# Reviewing an antibody Fv against a HicA family toxin

The target is a type II toxin-antitoxin system HicA family toxin from Alphaproteobacteria: MTQIEKLYARLVKNRAAMRFADFERILKSFGFTLDRINGSHHIYKHPTVPRRLSIQPRGGQAKPYQIDQFLDMVEEFGLEMKK

The starting binder is an antibody Fv, with heavy-chain (HC) and light-chain (LC) variable domains: VH: EVQLVESGGGLVQPGGSLRLSCAASGFTSNINLMNWVRQAPGKGLEWVGYILILPNFDTTHYAESVKGRFTISRDDSKNSLYLQMNSLKTEDTAVYYCARFSPFPGRTRIFRDEKDPWGQGTTVTVSS VL: DIVMTQTPLSLSVTPGQPASISCKSSQSVVNSEGFTFLNWVLQKPGQSPQRLIYEGSNRASGVPDRFSGSGSGTDFTLKISRVEAEDVGVYYCMQTRGNTTFGQGTKLEIK

Here is the predicted structure of the unmutated complex.
Amino acid sequence: MTQIEKLYARLVKNRAAMRFADFERILKSFGFTLDRINGSHHIYKHPTVPRRLSIQPRGGQAKPYQIDQFLDMVEEFGLEMKK
Amino acid sequence: EVQLVESGGGLVQPGGSLRLSCAASGFTSNINLMNWVRQAPGKGLEWVGYILILPNFDTTHYAESVKGRFTISRDDSKNSLYLQMNSLKTEDTAVYYCARFSPFPGRTRIFRDEKDPWGQGTTVTVSS
Amino acid sequence: DIVMTQTPLSLSVTPGQPASISCKSSQSVVNSEGFTFLNWVLQKPGQSPQRLIYEGSNRASGVPDRFSGSGSGTDFTLKISRVEAEDVGVYYCMQTRGNTTFGQGTKLEIK
Repeated sequence: MTQIEKLYARLVKNRAAMRFADFERILKSFGFTLDRINGSHHIYKHPTVPRRLSIQPRGGQAKPYQIDQFLDMVEEFGLEMKK
Repeated sequence: EVQLVESGGGLVQPGGSLRLSCAASGFTSNINLMNWVRQAPGKGLEWVGYILILPNFDTTHYAESVKGRFTISRDDSKNSLYLQMNSLKTEDTAVYYCARFSPFPGRTRIFRDEKDPWGQGTTVTVSS
Repeated sequence: DIVMTQTPLSLSVTPGQPASISCKSSQSVVNSEGFTFLNWVLQKPGQSPQRLIYEGSNRASGVPDRFSGSGSGTDFTLKISRVEAEDVGVYYCMQTRGNTTFGQGTKLEIK
């Protein structure tokens, strides 16, 4: 298993504390690209998702509800990691 | 509606092998956390292991008491979960359940409002 | 592994009366983000177990409001405000923060 695959499995199983940079790596591995930065908000887009994902760090960590939004998009739009 | 049905239990001698099956149906999510749990006669529940099913890959984890002897796998084509039990001991005698434990019920679309089902169980007896 | 200890191991209750079950864990079952990995499971006579309470205090779908869960950290309680005949069975606390572990079970009977 790759490092990114391990991080993703841990995110789904336990919602463990995750560094913001690691969450961004997970988004990119699913095909999200940074659209713009607005203040502390990083706005991500995906070609098959008709809405944006806005994320921002809290003390260098990813926010739990933003992780939930991403997991919802993965299920709703059938997203997969890029190979 | 989600349903789980175990099968493959029986009588086996110590040191023998047995494969249990769990037929799963009715899941609406591509992500599932599937568990094996056992209950020895007159005893409480004991977790055996899980498989976390993800769109791209699976991961497995096991209780120390069964690690190296038991293997959890699945067959996508049949919506089936398996527990391969090797080097069986008399202490492995139990009813074996497969069960889903949704990590965060109701928080995400993945686990929205679904009951966490358990199968009916299948009995394994390890005896001389 | 996290050891889960339930008290009492057996309860005999007159219908309509309250019941309370305690569960203590050897380590916190609440993570640094505040997520609670404590569940209550009921196994009715002759049936498979079923989830009753998740995340410490949330009732699973279809569970009556006479069931309530509370607690934090290492100390958790399941309460039944008015016991009914259908509530008989064995109650387990279960944690999923580490490898899943169960309490010993509490058998609830009607007097």

All structures and binding outcomes here are computed predictions, not measurements. Residues are numbered sequentially along each chain, without an antibody numbering scheme.

The site spans two helical stretches of the target and their neighbouring loops. One stretch presents Glu5, Tyr8, Ala9, Val12, Lys13 and Asn14, with Arg15 in the loop that follows. The other is largely acidic, with Asp68, Asp72 and Glu75 around Leu71, and leads to a loop carrying Leu79, Glu80 and Met81. In the starting model, CDR-H2 covers the first stretch and reaches target Met81, CDR-H1 and CDR-H3 meet the acidic stretch, and the LC gathers mainly around target Lys13 to Arg15.

Each design is made from, and compared with, the current lead, meaning the best design so far. The starting Fv is the first lead.

## HC I31R

HC Ile31, in CDR-H1, only grazes target Tyr8, Val12 and Glu75. With arginine in its place, the binder's predicted hold on the target is weaker, and the replacement is dropped. The variant has no reliable pose, so its contacts are unknown. A long, charged side chain may be hard to accommodate beside target Tyr8 and Val12, even with a glutamate nearby.

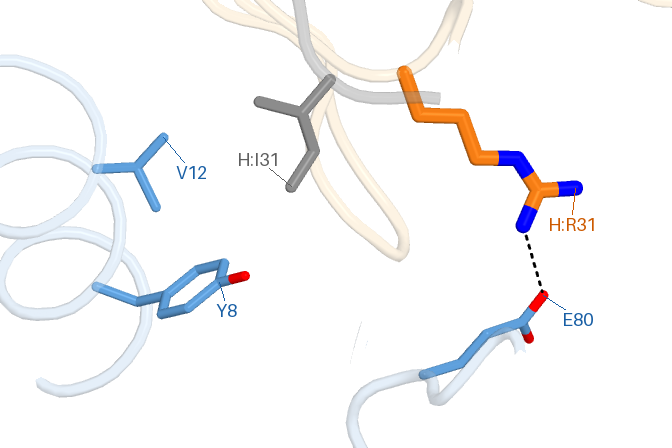
HC I31R is shown with target Tyr8, Val12 and Glu80, with the old side chain in gray, the new one in orange and target residues in blue. Throughout, dashed lines are the polar contacts of just the one model drawn; the description keeps to bonds found in a majority of the models.

## HC T59I and HC T108H

HC Thr59, in CDR-H2, rests against target Met1, and HC Thr108, in CDR-H3, against target Asp68. This design makes them isoleucine and histidine, respectively. On evaluation, it is predicted to bind far more weakly than the current lead, which stays. The model cannot place the new side chains with confidence. Both exchange a small polar residue for a larger one, so crowding is plausible, but the loss cannot be assigned to either.

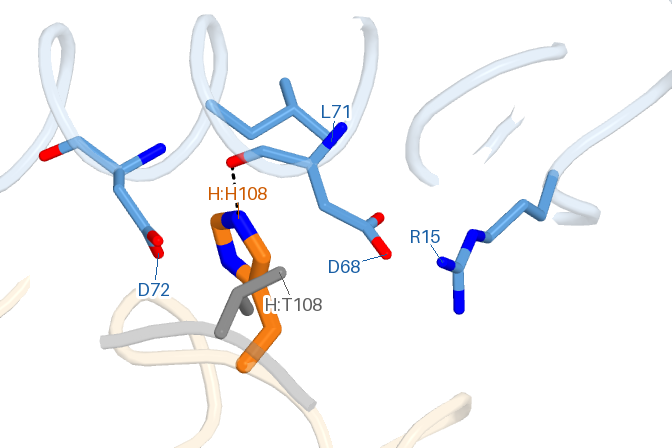
HC T108H is shown with target Arg15, Asp68, Leu71 and Asp72.

## HC L54A

HC Leu54, in CDR-H2, lies across target Tyr8, Ala9 and Val12, and is shortened here to alanine. Next to the current lead, the variant is expected to bind worse, and it is set aside. Its pose is uncertain. Alanine's methyl group probably cannot cover the nonpolar helix face that leucine buries.

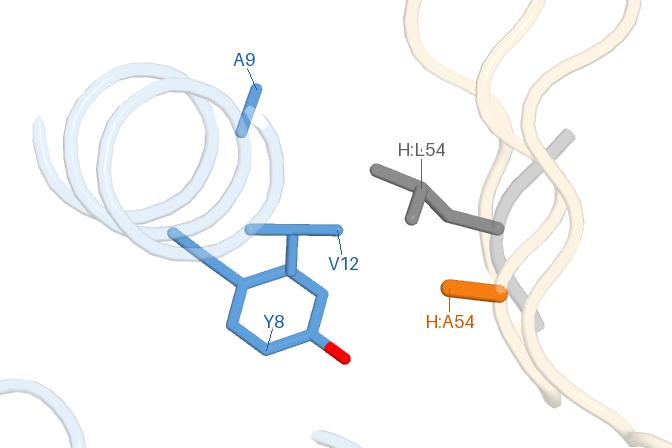
HC L54A is shown with target Tyr8, Ala9 and Val12.

## HC N56D

HC Asn56, also in CDR-H2, sits against target Met81 and hydrogen-bonds to its backbone. Aspartate keeps the shape but exchanges the amide for a carboxylate. The prediction classes this replacement as strongly affinity-reducing, so asparagine stays.

No dependable geometry emerges, but chemistry suggests two causes. The aspartate side chain cannot donate a hydrogen bond, which matters if the partner is a backbone carbonyl. It also brings a negative charge near target Glu5 and Glu80.

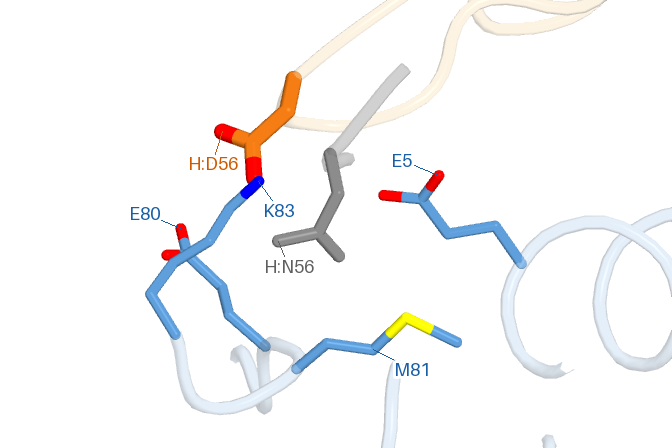
HC N56D, laid onto the earlier design's pose, is shown with target Glu5, Glu80, Met81 and Lys83.

## HC F104L and HC R107D

In CDR-H3, HC Phe104 leans on target Asn14 and Arg15, while HC Arg107 makes only glancing contact with target Arg15 and Asp68. Introduced into the current lead, F104L and R107D produce a large loss in predicted binding, and neither is kept.

The new contacts are unresolved. Leucine gives up a flat aromatic surface, and aspartate reverses a charge beside the target's acidic helix. Either change or both could account for the loss.

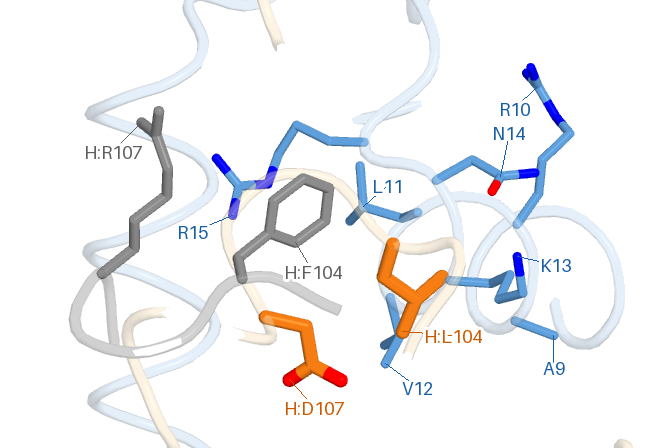
HC F104L and HC R107D, laid onto the earlier design's pose, are shown with target residues Ala9 through Arg15.

## HC Y50L

HC Tyr50, in CDR-H2, lies against target Lys13 and becomes leucine in this design. The modelled interaction loses much of its strength against the current lead, so tyrosine stays. There is no trustworthy pose to inspect. An aromatic ring can support both the hydrocarbon stem and the charged tip of a lysine, and the shorter, aliphatic leucine probably offers less to either.

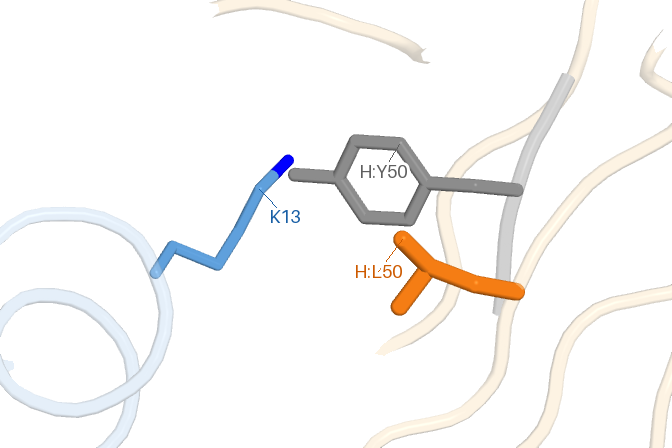
HC Y50L is shown with target Lys13.

## LC S32R

LC Ser32, in CDR-L1, just brushes target Ala17. In the S32R variant, the binder's computed hold on the target is weaker, and the current lead stands.

Arginine makes the same marginal contact, while HC Leu52 gains packing against target Val12. These contacts do not explain the loss. One possibility is repulsion from target Arg15 and Arg58, both of which touch this LC loop.

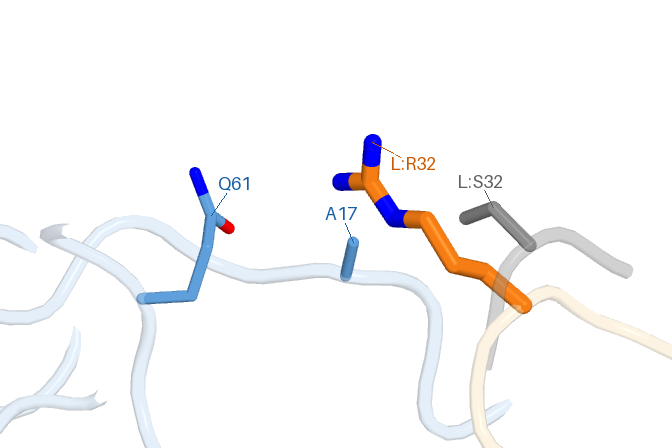
LC S32R is shown with target Ala17 and Gln61.

## HC L52F

HC Leu52, in CDR-H2, sits on target Ala9. Evaluated with phenylalanine there, the binder is predicted to bind far more weakly than the current lead, so leucine is retained. The model does not settle on a pose. Because alanine is small, the binder can approach the helix closely here, and a rigid ring may not fit the gap.

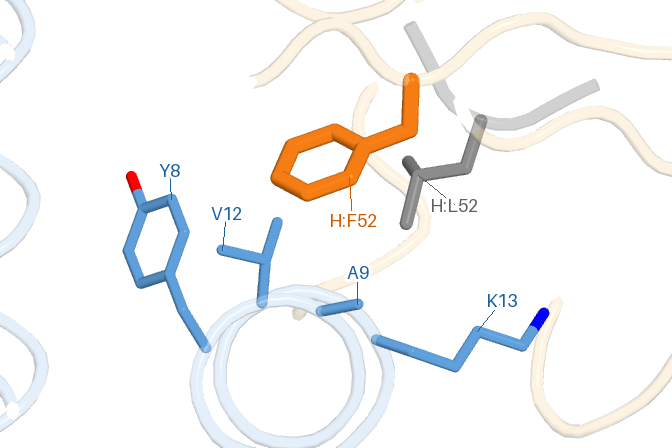
HC L52F is shown with target Tyr8, Ala9, Val12 and Lys13.

## HC S29G and HC N30L

In CDR-H1, HC Ser29 hydrogen-bonds to target Glu75, and HC Asn30 does so through its backbone. They become glycine and leucine, respectively. Next to the current lead, this design is predicted to bind worse, and it goes no further.

Its placement on the target is uncertain. Glycine removes a hydroxyl and may loosen the loop, while leucine puts a nonpolar group in a polar setting. The two effects cannot be separated.

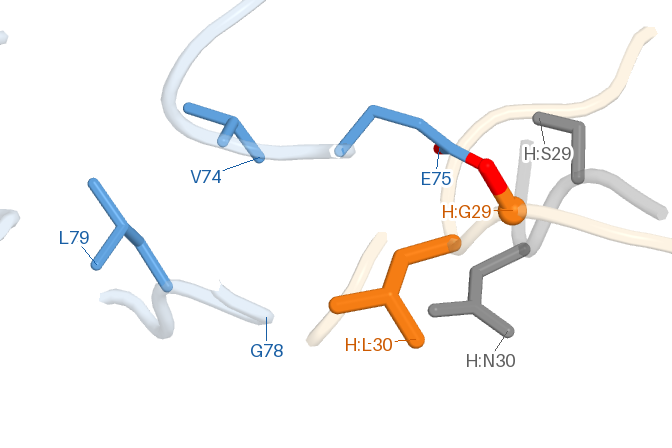
HC S29G and HC N30L are shown with target Val74, Glu75, Gly78 and Leu79.

## HC Y50R and HC R109K

HC Tyr50, the partner of target Lys13, becomes arginine, and HC Arg109 in CDR-H3 becomes lysine. HC Arg109 lies along target Glu75 and Glu76, forms a salt bridge with the latter, and hydrogen-bonds through its backbone to target Asp72. The pair is classed as strongly affinity-reducing in the prediction and is discarded.

No reliable structure is available. Arginine at HC position 50 would remove the ring and set a positive charge beside target Lys13. Y50L makes that position a reasonable suspect, but R109K may also contribute, since it keeps the charge while changing reach and hydrogen bonding.

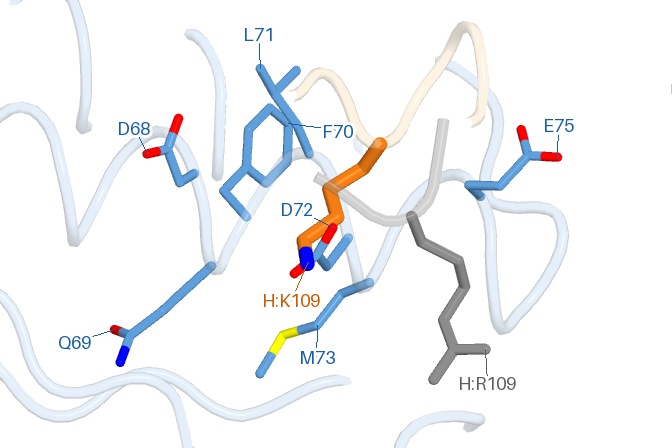
HC R109K, laid onto the earlier design's pose, is shown with target residues including Asp68, Leu71, Asp72 and Glu75.

## HC F104Y

This replacement adds a hydroxyl to HC Phe104, the ring against target Asn14 and Arg15. Introduced into the current lead, F104Y produces a gain in predicted binding, and the design becomes the new lead.

HC Tyr104 hydrogen-bonds to the backbone of target Val12 and packs against Val12 and Arg15. Elsewhere, HC Phe111 gains contact with target Val12, and LC Phe35 loses contact with target Pro64. The likely benefit is that tyrosine keeps aromatic packing while adding a polar link to the target's main chain.

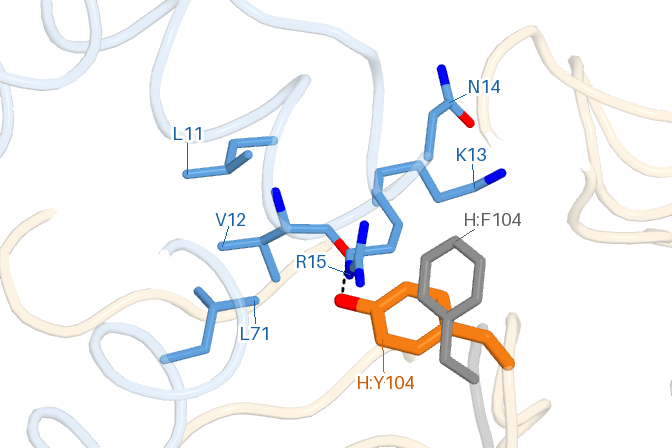
HC F104Y is shown with target residues Leu11 through Arg15 and Leu71.

## HC L54I and LC G98E

HC Leu54, on target Tyr8, Ala9 and Val12, becomes isoleucine. LC Gly98 in CDR-L3, whose backbone hydrogen-bonds to target Lys13 in the current lead, becomes glutamate. The modelled interaction keeps about the strength of the current lead, and neither replacement is carried forward.

HC Ile54 still covers target Tyr8 and Ala9 but no longer Val12. LC Glu98 finds no lasting partner on the target, and HC Pro55 loses its packing against target Tyr8. Taken with L54A, this suggests that nonpolar bulk matters more than exact shape at HC position 54, although the paired replacements could be offsetting each other.

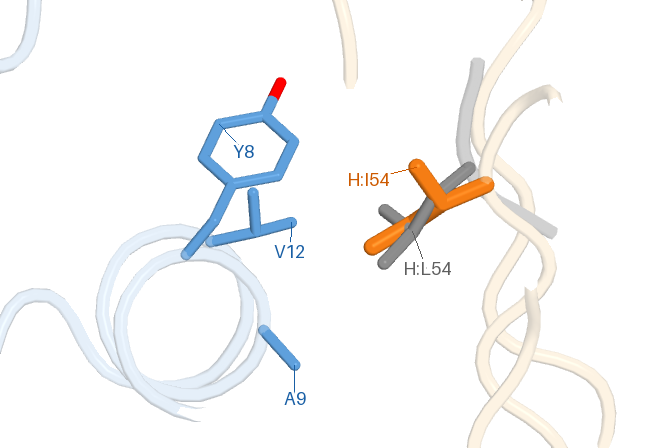
HC L54I is shown with target Tyr8, Ala9 and Val12.

## HC P55G and HC Y104F

HC Pro55, in CDR-H2, rests against target Tyr8 and Glu80 and becomes glycine. HC Tyr104, which contacts target Val12 and Arg15 and bonds to the Val12 backbone, returns to phenylalanine. In this variant, the binder's predicted hold on the target is stronger, and it takes over as the current lead.

HC Gly55 scarcely reaches target Glu80, and HC Phe104 lies against target Lys13, Asn14 and Arg15 without the hydrogen bond. HC Asn30 gains a hydrogen bond to the backbone of target Leu79. Packing is lost between HC Asn56 and target Met81, and between HC Phe57 and target Met1.

This design differs from the start only by P55G, so its advantage over the start belongs to glycine. With so little direct contact, glycine probably acts by freeing a backbone that proline constrains, letting nearby residues settle differently. HC Gly55 together with HC Tyr104 is untested.

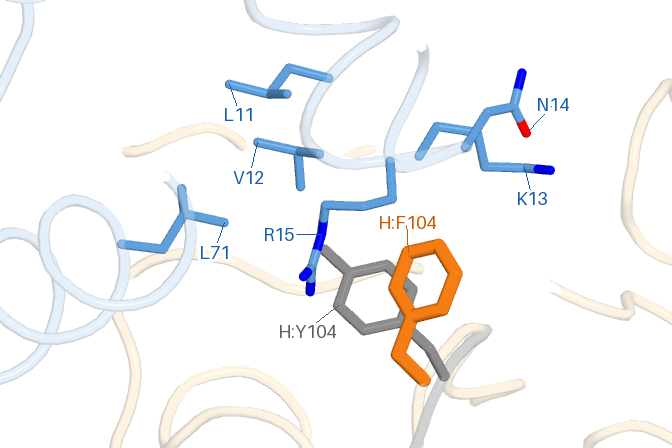
HC Y104F is shown with target residues Leu11 through Arg15 and Leu71.

## LC R97L

LC Arg97, in CDR-L3, hydrogen-bonds through its backbone to target Asn14. Evaluated with leucine there, the binder is predicted to bind more strongly than the current lead, and R97L is carried forward alongside HC P55G.

LC Leu97 only skims target Lys13 and Asn14, but LC Asn31 gains a hydrogen bond to the backbone of target Arg15. In CDR-H3, HC Thr108 and Ile110 lose their packing against target Asp68 and Glu75, respectively, and HC Arg109 loses its salt bridge to target Glu76. The contacts alone do not account for the gain. Removing a positive charge near target Lys13 and Arg15 may ease repulsion.

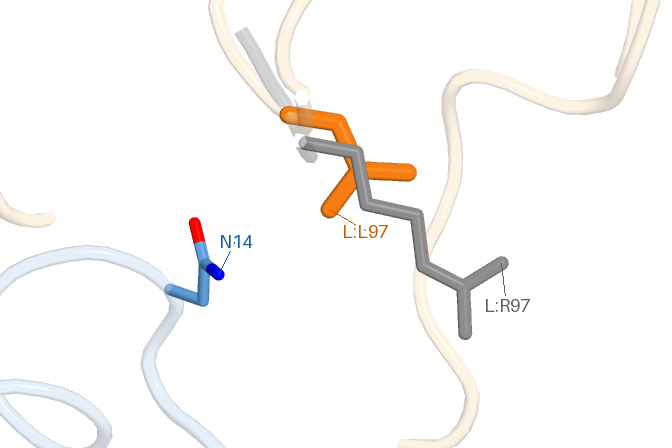
LC R97L is shown with target Asn14.

## HC F57H

HC Phe57, in CDR-H2, nestles against target Glu5, Tyr8 and Met81, and is replaced with histidine. Next to the current lead, the variant is expected to bind far worse, so phenylalanine stays.

HC His57 touches and hydrogen-bonds to target Glu5 but leaves Tyr8 and Met81, and the pose shifts. HC Phe111 gains contact with target Glu75, while HC Ser29 loses its hydrogen bond to that residue. HC Leu33 and Leu54 also come away from target Lys13 and Val12, respectively. The nonpolar ring appears to anchor the pose in a way that a new hydrogen bond cannot replace.

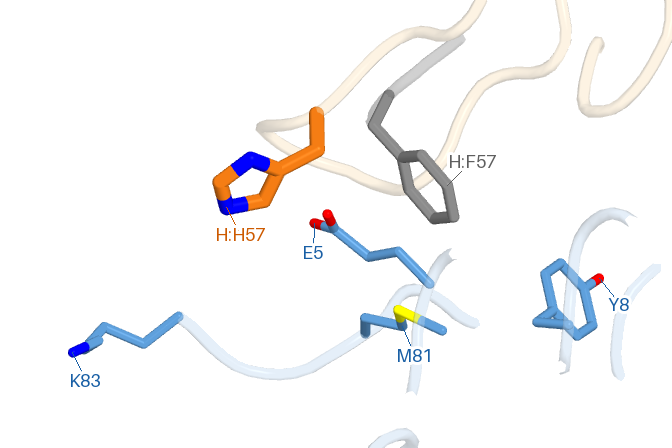
HC F57H is shown with target Glu5, Tyr8, Met81 and Lys83.

## HC P55G with LC R97L

The best design overall carries these two replacements: VH: EVQLVESGGGLVQPGGSLRLSCAASGFTSNINLMNWVRQAPGKGLEWVGYILILGNFDTTHYAESVKGRFTISRDDSKNSLYLQMNSLKTEDTAVYYCARFSPFPGRTRIFRDEKDPWGQGTTVTVSS VL: DIVMTQTPLSLSVTPGQPASISCKSSQSVVNSEGFTFLNWVLQKPGQSPQRLIYEGSNRASGVPDRFSGSGSGTDFTLKISRVEAEDVGVYYCMQTLGNTTFGQGTKLEIK

It is predicted to bind far better than the start, and its interface is modelled with confidence. CDR-H2 still covers the first helical stretch. In CDR-H3, HC Phe104 contacts target Val12, Arg15 and Leu71, and HC Arg107 forms salt bridges with target Asp72 and Glu75. LC Asn31 hydrogen-bonds to the backbone of target Asn14 and Arg15.

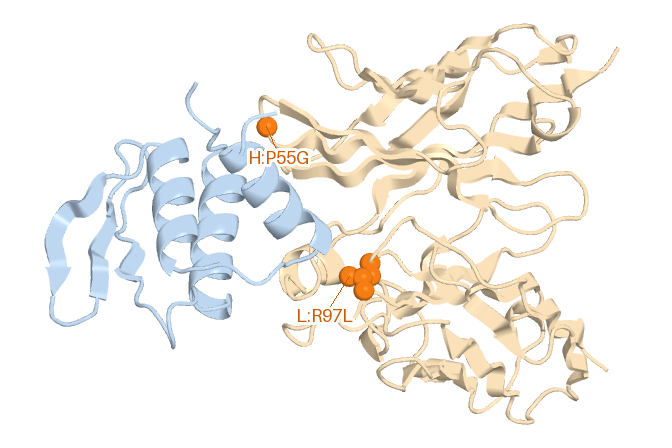
The whole final complex is shown with the target in pale blue, the binder in pale orange and the side chains that differ from the start as orange spheres.

## What this target wants from a binder

The predictions favor a closely fitted, largely nonpolar CDR-H2. That means HC Tyr50 against target Lys13, HC Leu52 over target Ala9, a leucine-sized side chain at HC position 54, and HC Phe57 against target Tyr8 and Met81. They also favor the neutral amide of HC Asn56 at the backbone of target Met81, and glycine over proline at HC position 55.

Elsewhere, the favored designs keep phenylalanine or tyrosine at HC position 104. They meet the acidic helix and its following loop with HC Ser29, Asn30 and Arg107, although those positions are tested only in paired replacements. At LC position 97, near the target's basic residues, leucine is favored over arginine.

The predictions argue against aromatic bulk at HC 52, truncation at HC 54, negative charge at HC 56, a polar ring at HC 57, loss of the ring at HC 50, and arginine at HC 31 or LC 32. Among these designs, an added hydrogen bond accompanies a predicted gain only when the central packing survives.